Fitting an antibody Fv to a Pcc1-like subunit

The target is the KEOPS complex Pcc1-like subunit from Candidatus Woesearchaeota: MIYSAKIRIYKNPSIIYKCFSSESKNLKTDRSSYTIKKSKDYVEFDIKANDSVALRATINSITKLLTVYEKIEGLKK

The starting antibody Fv is: VH: EVQLVQSGAEVKKPGASVKVSCKASGYNLSFFDVHWVRQAPGQGLEWIGGIKPYNGKTVYRRKFQGRVTMTADTSTSTVYMELSSLRSEDTAVYYCARTNQFGALAVWGQGTLVTVSS VL: DVQVTQSPSSLSASVGDRVTITCRSSQSIEESDEPSSLSWYLHKPGKAPQLLIYEEDIRASGVPDRFSGSGSGTDFTLTISSLQPEDFATYYCMQTYGDFLTFGQGTKVEIK

Modelled complex:
Amino acid sequence: MIYSAKIRIYKNPSIIYKCFSSESKNLKTDRSSYTIKKSKDYVEFDIKANDSVALRATINSITKLLTVYEKIEGLKK
Amino acid sequence: EVQLVQSGAEVKKPGASVKVSCKASGYNLSFFDVHWVRQAPGQGLEWIGGIKPYNGKTVYRRKFQGRVTMTADTSTSTVYMELSSLRSEDTAVYYCARTNQFGALAVWGQGTLVTVSS
Amino acid sequence: DVQVTQSPSSLSASVGDRVTITCRSSQSIEESDEPSSLSWYLHKPGKAPQLLIYEEDIRASGVPDRFSGSGSGTDFTLTISSLQPEDFATYYCMQTYGDFLTFGQGTKVEIK
């Protein structure tokens, strides 16, 4: 069974994209993976996973890093 | 180890069809897109089309629309490209290539020579 | 339809030379309404193409430091800081626009 999920962020796509570009060198798993694309208006994560546990883990990994980004952005204000 | 291994060289007559296979190993075929690219003698690289193996969705370069069919079999980890109504100008080396996480073609098959001659 | 033009079509150079190759697109990366990116490839006769640079300026795994990419918008450059004997090849840029790919016509780098 293959699961697919998409997460789009409509703010600071270039910055978020670069953050994840530097992290992707260490993110590989047999049970899931994601791709990243950016456009003028958004960055999109496209997740594929073999099972729901792997899907949840990958979503959590992405959202954890987004939470760090939000905290750092808040410190700039 | 991520690899793409293609089927062997083919010799065809004009008007025939050819079907080239591309077997993936070392990763789950459903996780990344696969594209087909060719190079005719004395020419540059030319994109033919791509496929999303997890759902079978395809996009083709307009020039090939109607003559090319790409399919994926996730149970055998294999992608296929079939080109019909062959002409002599279709003589080329055909490559399959897999995207990385950012959409660039990071992993390439070894190439398949297709020769179309009378 | 995205169009991608490389310059020059060919060049002659010596080992140790600094080489630059340019790529111009009809579709800005930053202004694209579909996901878009630019990458660079090396191709030698009888071998499969090899990814050098992706996302405009990120070096692919195993690619030597002498290769660098730069540029934005519609104008991009591949630079080889000190040409080595194994670098004589044909170089291609490629732009993605959504699910569509477009290669430049190629730049052949020949030994002088």

The site centres on a target strand running from Ser32 to Lys38, with its flanking loops, the nearby Ile2 and Lys48 to Asn50, and the helix and loop from Tyr17 to Ser24. Antibody residues carry H: or L: for the heavy or light chain and are numbered sequentially along each chain; target residues have no prefix.

Structures and binding changes are computed, not measured, the changes reflecting how a structure prediction model rates each interface. Each trial is compared with the parent, the best design so far.

What happens when H:Phe102Ile, L:Ser32His and L:Glu55Ile are made together? H:Phe102 rests against Tyr17, Ser21, Ser24 and Ile36, L:Ser32 shares a backbone hydrogen bond with Lys40, and L:Glu55 hydrogen-bonds to Tyr17 and forms a salt bridge with Lys38.

Predicted affinity falls, and the starting design remains the parent. The variant cannot be placed reliably on the target. Removing both an aromatic ring and a charge partner is a plausible cause, but the mutations cannot be judged separately.

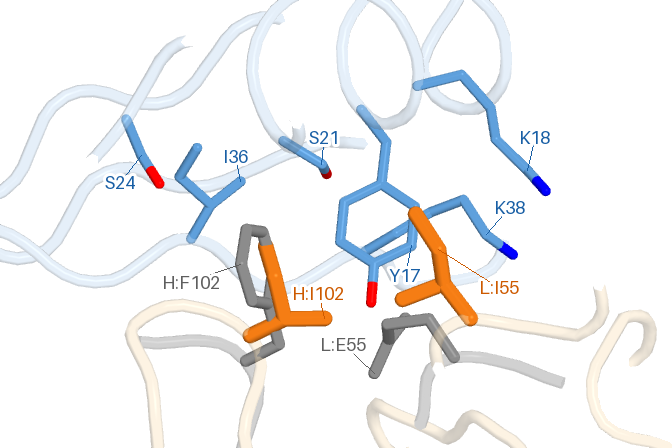
H:Phe102Ile and L:Glu55Ile near Tyr17, Ile36 and Lys38, with old side chains gray, new ones orange and target residues blue. These views use one predicted model apiece and draw its polar contacts as dashes; the text follows the consensus of the predictions, so the two can differ.

Do H:Val34Ile and L:Glu34Val make a difference? H:Val34 has no lasting contact with the target, and L:Glu34 only grazes Ser39.

The pair brings a predicted gain and is carried forward. H:Ile34 still makes no steady contact, L:Val34 brushes Lys38 and Ser39, and H:Phe102 loses touch with Ser24. These contacts do not explain the improvement.

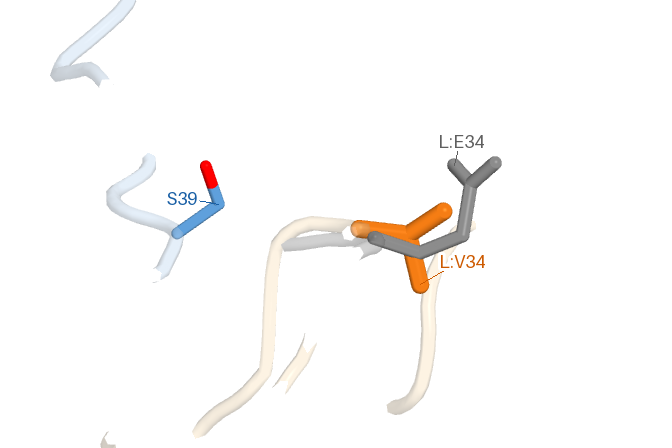
L:Glu34Val beside Ser39.

How does the design respond to H:Phe31Leu, H:Phe32Tyr and H:Phe102Tyr? H:Phe31 lies among Ile2, Arg31, Ser32, Ser33 and Lys48, H:Phe32 touches Thr35, and H:Phe102 meets Tyr17, Ser21 and Ile36.

The predicted loss is large, so the parent stays. No dependable arrangement of the complex emerges. Leucine may cover the broad patch under H:Phe31 less well than a flat ring does, though either added hydroxyl could also contribute.

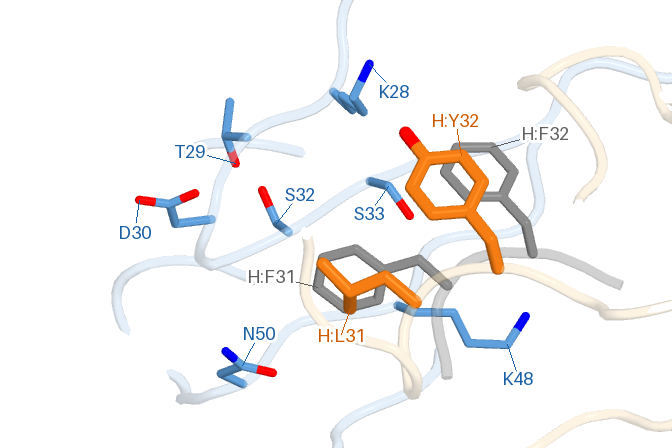
H:Phe31Leu and H:Phe32Tyr with Ser32, Ser33, Lys48 and Asn50.

What does L:Pro35Glu do on its own? The proline, in the first light-chain loop, leans on Lys37 and Ser39.

Predicted affinity falls sharply, and the mutation is dropped. The binding position becomes uncertain. Although nearby lysines might seem to suit a glutamate, proline restricts the backbone and may hold this loop in shape against the target.

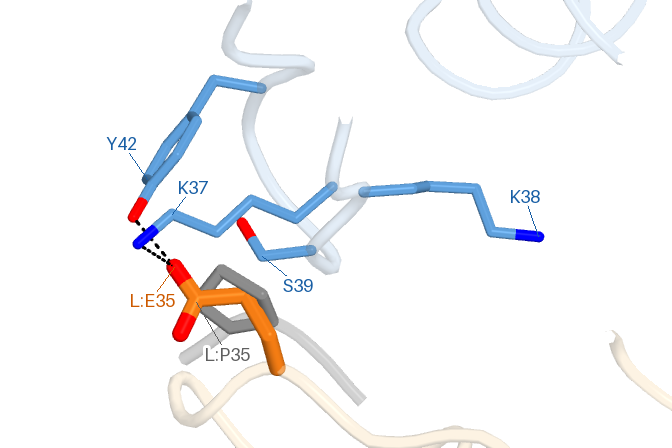
L:Pro35Glu beside Lys37, Lys38, Ser39 and Tyr42.

What follows from H:Tyr54Trp, H:Gln101Val and L:Glu31Gln? H:Tyr54 contacts Lys48, H:Gln101 hydrogen-bonds to the backbones of Tyr34 and Ile36, and L:Glu31 just reaches Lys40.

This variant underperforms in silico and is set aside. H:Trp54 adds contacts with Ile2 and Ser4, while L:Gln31 still skims Lys40. H:Val101 touches Thr35 and keeps the main-chain bond to Ile36, but loses the bond to Tyr34. Lys38 also loses its backbone bond to L:Ser36 and its salt bridges to L:Glu55 and L:Glu56. The lost polar links probably outweigh the added packing.

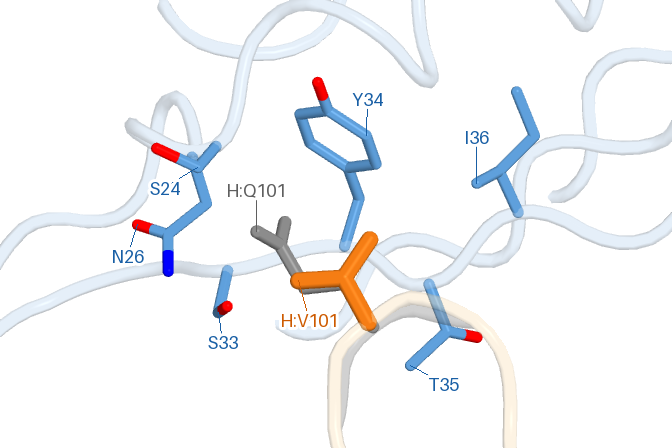
H:Gln101Val alongside Tyr34, Thr35 and Ile36.

How do H:Asn28Gly, H:Tyr54Met and L:Asp33Asn fare? H:Asn28 hydrogen-bonds to Asn50, H:Tyr54 rests on Lys48, and L:Asp33 pairs with Lys40 while lying near the similarly charged Asp41.

The result is a predicted loss, leaving the parent unchanged. L:Asn33 trades the salt bridge for hydrogen bonds with Asp41 and Tyr42, and H:Met54 touches Ile2, Ser4 and Lys48. However, H:Gly28 gives up Asn50, and H:Ser30 and H:Phe31 leave Ile2, although the latter gains Asn50. A loosened first heavy-chain loop may cost more than the new bonds return.

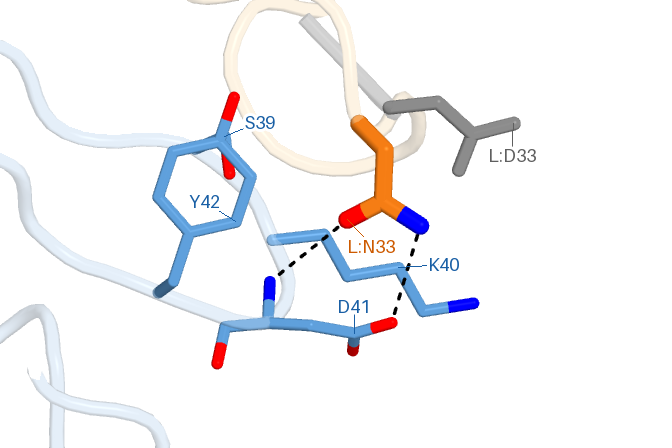
L:Asp33Asn with Lys40, Asp41 and Tyr42.

What is the effect of H:Gln101Val, H:Phe102Val and L:Arg59Tyr? H:Gln101 bonds to Tyr34 and Ile36, H:Phe102 sits against Tyr17, Ser21 and Ile36, and L:Arg59 has no regular target partner.

Predicted affinity falls steeply, and none is kept. The modelled complex is too uncertain for contacts to be read. Two short, branched side chains may fill the space around the third heavy-chain loop poorly, but this trial isolates neither.

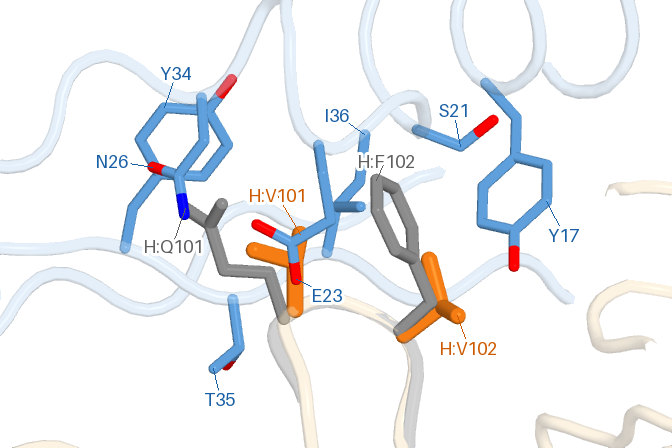
H:Gln101Val and H:Phe102Val near Tyr17, Ser21, Tyr34 and Ile36.

What comes of H:Gly103Asn, further along that loop? The glycine makes no steady contact with the target.

The variant outperforms the parent in silico and replaces it. H:Asn103 hydrogen-bonds to the backbone of Ile36. Elsewhere, H:Phe31 picks up Asn50 and L:Glu56 loses its salt bridge with Lys38. The likely benefit is an amide that reaches the central strand where glycine has no side chain to offer.

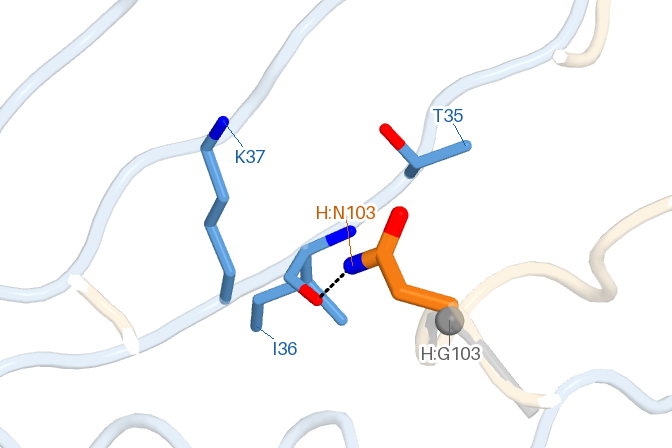
H:Gly103Asn beside Thr35, Ile36 and Lys37.

Does H:Gln101Arg alter the prediction? The glutamine bonds to the Tyr34 backbone through its side chain and to the Ile36 backbone through its main chain.

Predicted affinity is essentially unchanged, so the parent stands. H:Arg101 keeps the Ile36 bond and now lies against Tyr34, hydrogen-bonding to its side chain. One polar interaction appears to substitute for another of similar worth.

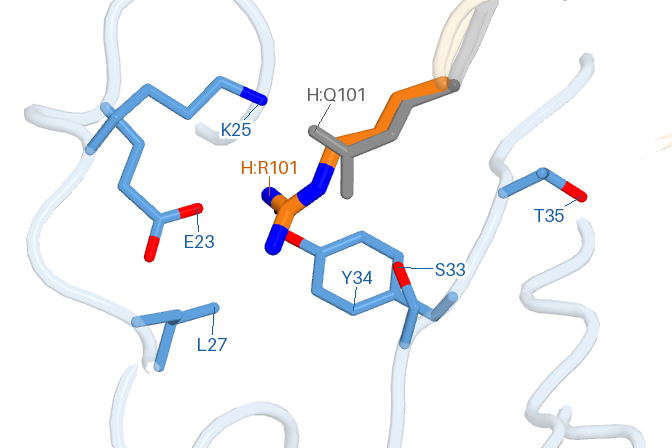
H:Gln101Arg with Leu27, Ser33, Tyr34 and Thr35.

What if H:Gln101Arg comes with H:Thr99Val and L:Glu55Thr? H:Gln101 holds Tyr34 and Ile36 as before, H:Thr99 has no consistent target contact, and L:Glu55 touches and hydrogen-bonds to Tyr17.

Predicted affinity rises, and all three mutations enter the parent. H:Arg101 lies on Tyr34 and bonds to the backbones of Leu27 and Ile36. L:Thr55 touches Tyr17 without the hydrogen bond, and H:Val99 gains no contact. Since arginine alone is neutral, the gain presumably needs one or both companions, though the contacts do not reveal how.

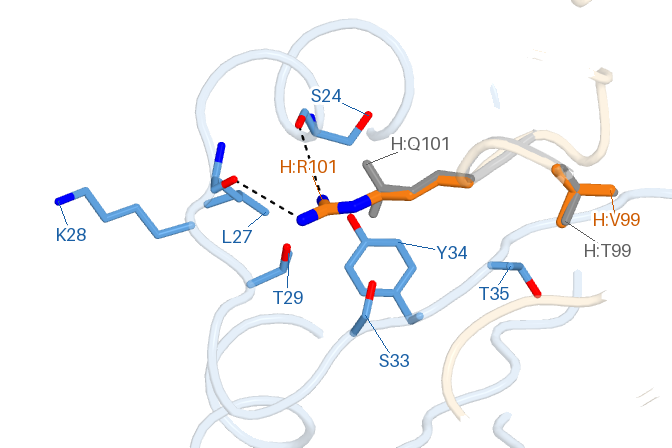
H:Gln101Arg and H:Thr99Val with Leu27, Ser33, Tyr34 and Thr35.

How does the framework mutation L:Tyr54Arg turn out? The tyrosine has no stable contact with the target.

It yields a predicted gain and becomes part of the parent. L:Arg54 hydrogen-bonds to Tyr17 and to both the side chain and backbone of Ser21. Among neighbouring shifts, H:Phe102 leaves Tyr17, H:Arg101 bonds to Tyr34, and H:Asn103 exchanges its Ile36 bond for contact with Lys37. Arginine's reach and multiple donors probably let it engage polar groups at the end of the helix.

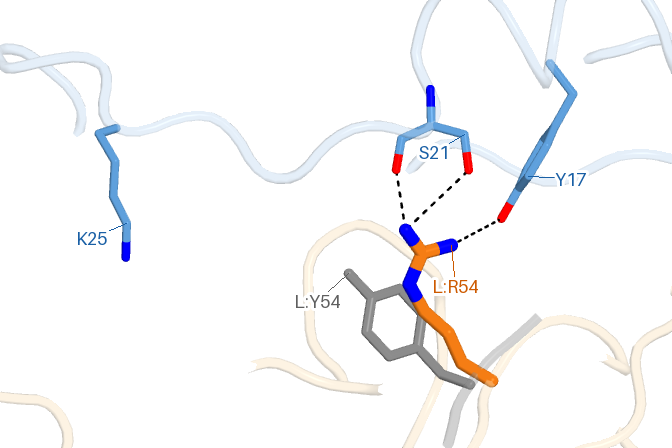
L:Tyr54Arg with Tyr17, Ser21 and Lys25.

Where do H:Phe31Arg, H:Asn103His and L:Pro35Glu lead? H:Phe31 covers Ile2, Arg31 to Ser33 and Lys48 to Asn50. H:Asn103 touches Lys37, and L:Pro35 meets Lys37 and Tyr42.

They produce a large predicted loss and are discarded. H:Arg31 bonds to the backbones of Asp30 and Ser32 but keeps only Ser33 as a packing partner, and H:Asn28 loses Asn50. H:His103 adds a bond to Thr35. L:Glu35 pairs with Arg8 and bonds to Tyr42, yet sits near the negative Glu44. The new polar bonds seem a poor exchange for the ring's broad contact, and L:Pro35Glu, already costly alone, may share the blame.

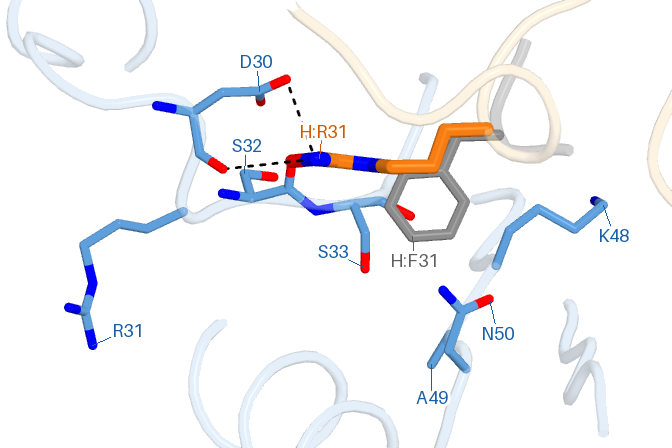
H:Phe31Arg among Asp30, Ser32, Ser33, Lys48 and Asn50.

What do H:Phe102Trp, L:Asp33Gly and L:Ser61Gly do together? H:Phe102 contacts Ser21 and Ile36, L:Asp33 lies near the like charge of Asp41, and L:Ser61 grazes Glu23.

The variant is about level with the parent in silico and is not adopted. H:Trp102 adds Tyr17, Ser22 and Glu23 to its contacts and bonds to the Phe20 backbone. The backbone of L:Gly33 bonds to Ser39, while L:Gly61 has no steady partner. Added flexibility from the glycines might offset the larger ring, or the extra contacts may simply be worth little.

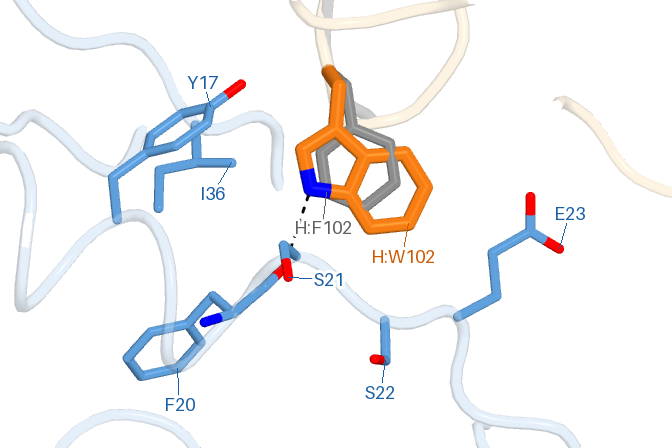
H:Phe102Trp with Tyr17, Phe20, Ser21 and Ile36.

What about H:Phe102Tyr by itself? The parent's ring rests on Ser21 and Ile36.

Predicted affinity holds roughly steady, and phenylalanine stays. H:Tyr102 touches the same residues, although H:Arg101 loses its hydrogen bond to Tyr34. The hydroxyl seems tolerated, which points toward H:Phe31Leu or H:Phe32Tyr in the earlier loss involving this mutation, with the caution that the parent has since changed.

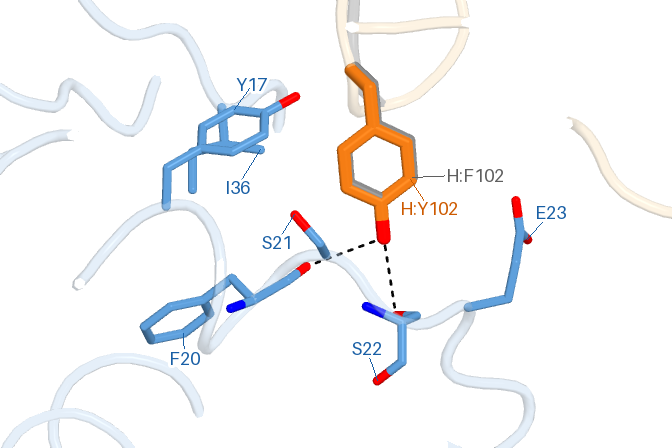
H:Phe102Tyr with Tyr17, Ser21 and Ile36.

How do H:Arg101Thr and L:Pro35Phe compare with the parent? H:Arg101 lies against Tyr34 and bonds to it and to the backbones of Ser22 and Ile36. L:Pro35 touches Lys37 and Tyr42.

The pair underperforms in silico and is not retained. H:Thr101 keeps the Tyr34 contact and the Ile36 bond but loses the side-chain hydrogen bonds. L:Phe35 spreads over Lys37, Lys38, Tyr42 and Glu44. Threonine's short reach, the loss of proline's rigidity, or both could be responsible.

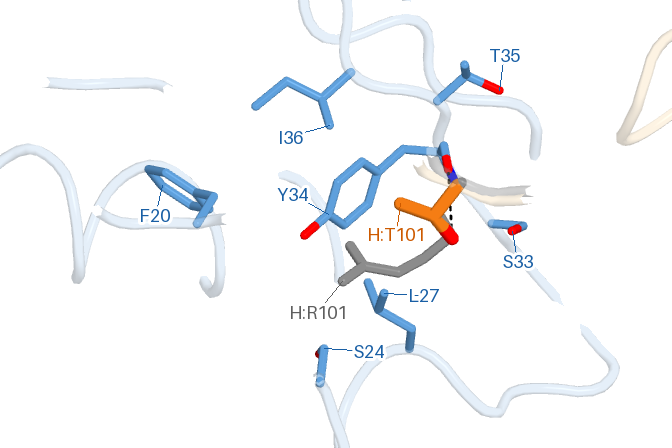
H:Arg101Thr beside Tyr34, Thr35 and Ile36.

The best design overall carries H:Val34Ile, H:Thr99Val, H:Gln101Arg, H:Gly103Asn, L:Glu34Val, L:Tyr54Arg and L:Glu55Thr. It far outperforms the start in silico, with a confidently modelled interface. Its sequence is: VH: EVQLVQSGAEVKKPGASVKVSCKASGYNLSFFDIHWVRQAPGQGLEWIGGIKPYNGKTVYRRKFQGRVTMTADTSTSTVYMELSSLRSEDTAVYYCARVNRFNALAVWGQGTLVTVSS VL: DVQVTQSPSSLSASVGDRVTITCRSSQSIEESDVPSSLSWYLHKPGKAPQLLIRTEDIRASGVPDRFSGSGSGTDFTLTISSLQPEDFATYYCMQTYGDFLTFGQGTKVEIK

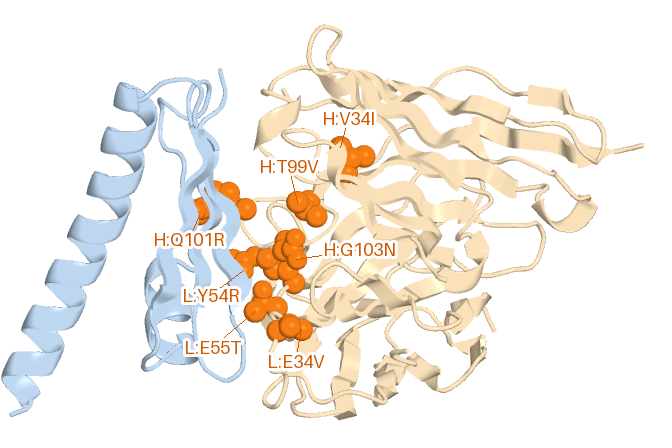
The whole final complex, with the target pale blue, the binder pale orange and side chains that differ from the start as orange spheres.

The predictions favor a binder that grips the central strand and adjoining loop through backbone hydrogen bonds, from H:Arg101 to Ile36, L:Ser36 to Lys38 and L:Ser32 to Lys40. Around these, the best design keeps H:Phe31 across the patch between Ser33 and Lys48, H:Asn28 on Asn50, a rigid L:Pro35 against Lys37, and the acidic L:Glu31 and L:Glu56 opposite Lys40 and Lys38.

The two predicted gains traceable to single mutations add hydrogen-bonding side chains where there is no steady contact beforehand: H:Asn103 by the strand, and L:Arg54 by Tyr17 and Ser21. H:101 appears to suit a long polar residue, glutamine or arginine, and H:102 accepts phenylalanine, tyrosine or, in combination, tryptophan.

The clearest thing to avoid is glutamate at L:35. Replacing H:Phe31, or putting small branched residues at H:101 or H:102, also accompanies predicted losses, though always alongside other mutations. Added contacts alone are a weak guide, since several variants gain them without any rise in predicted affinity.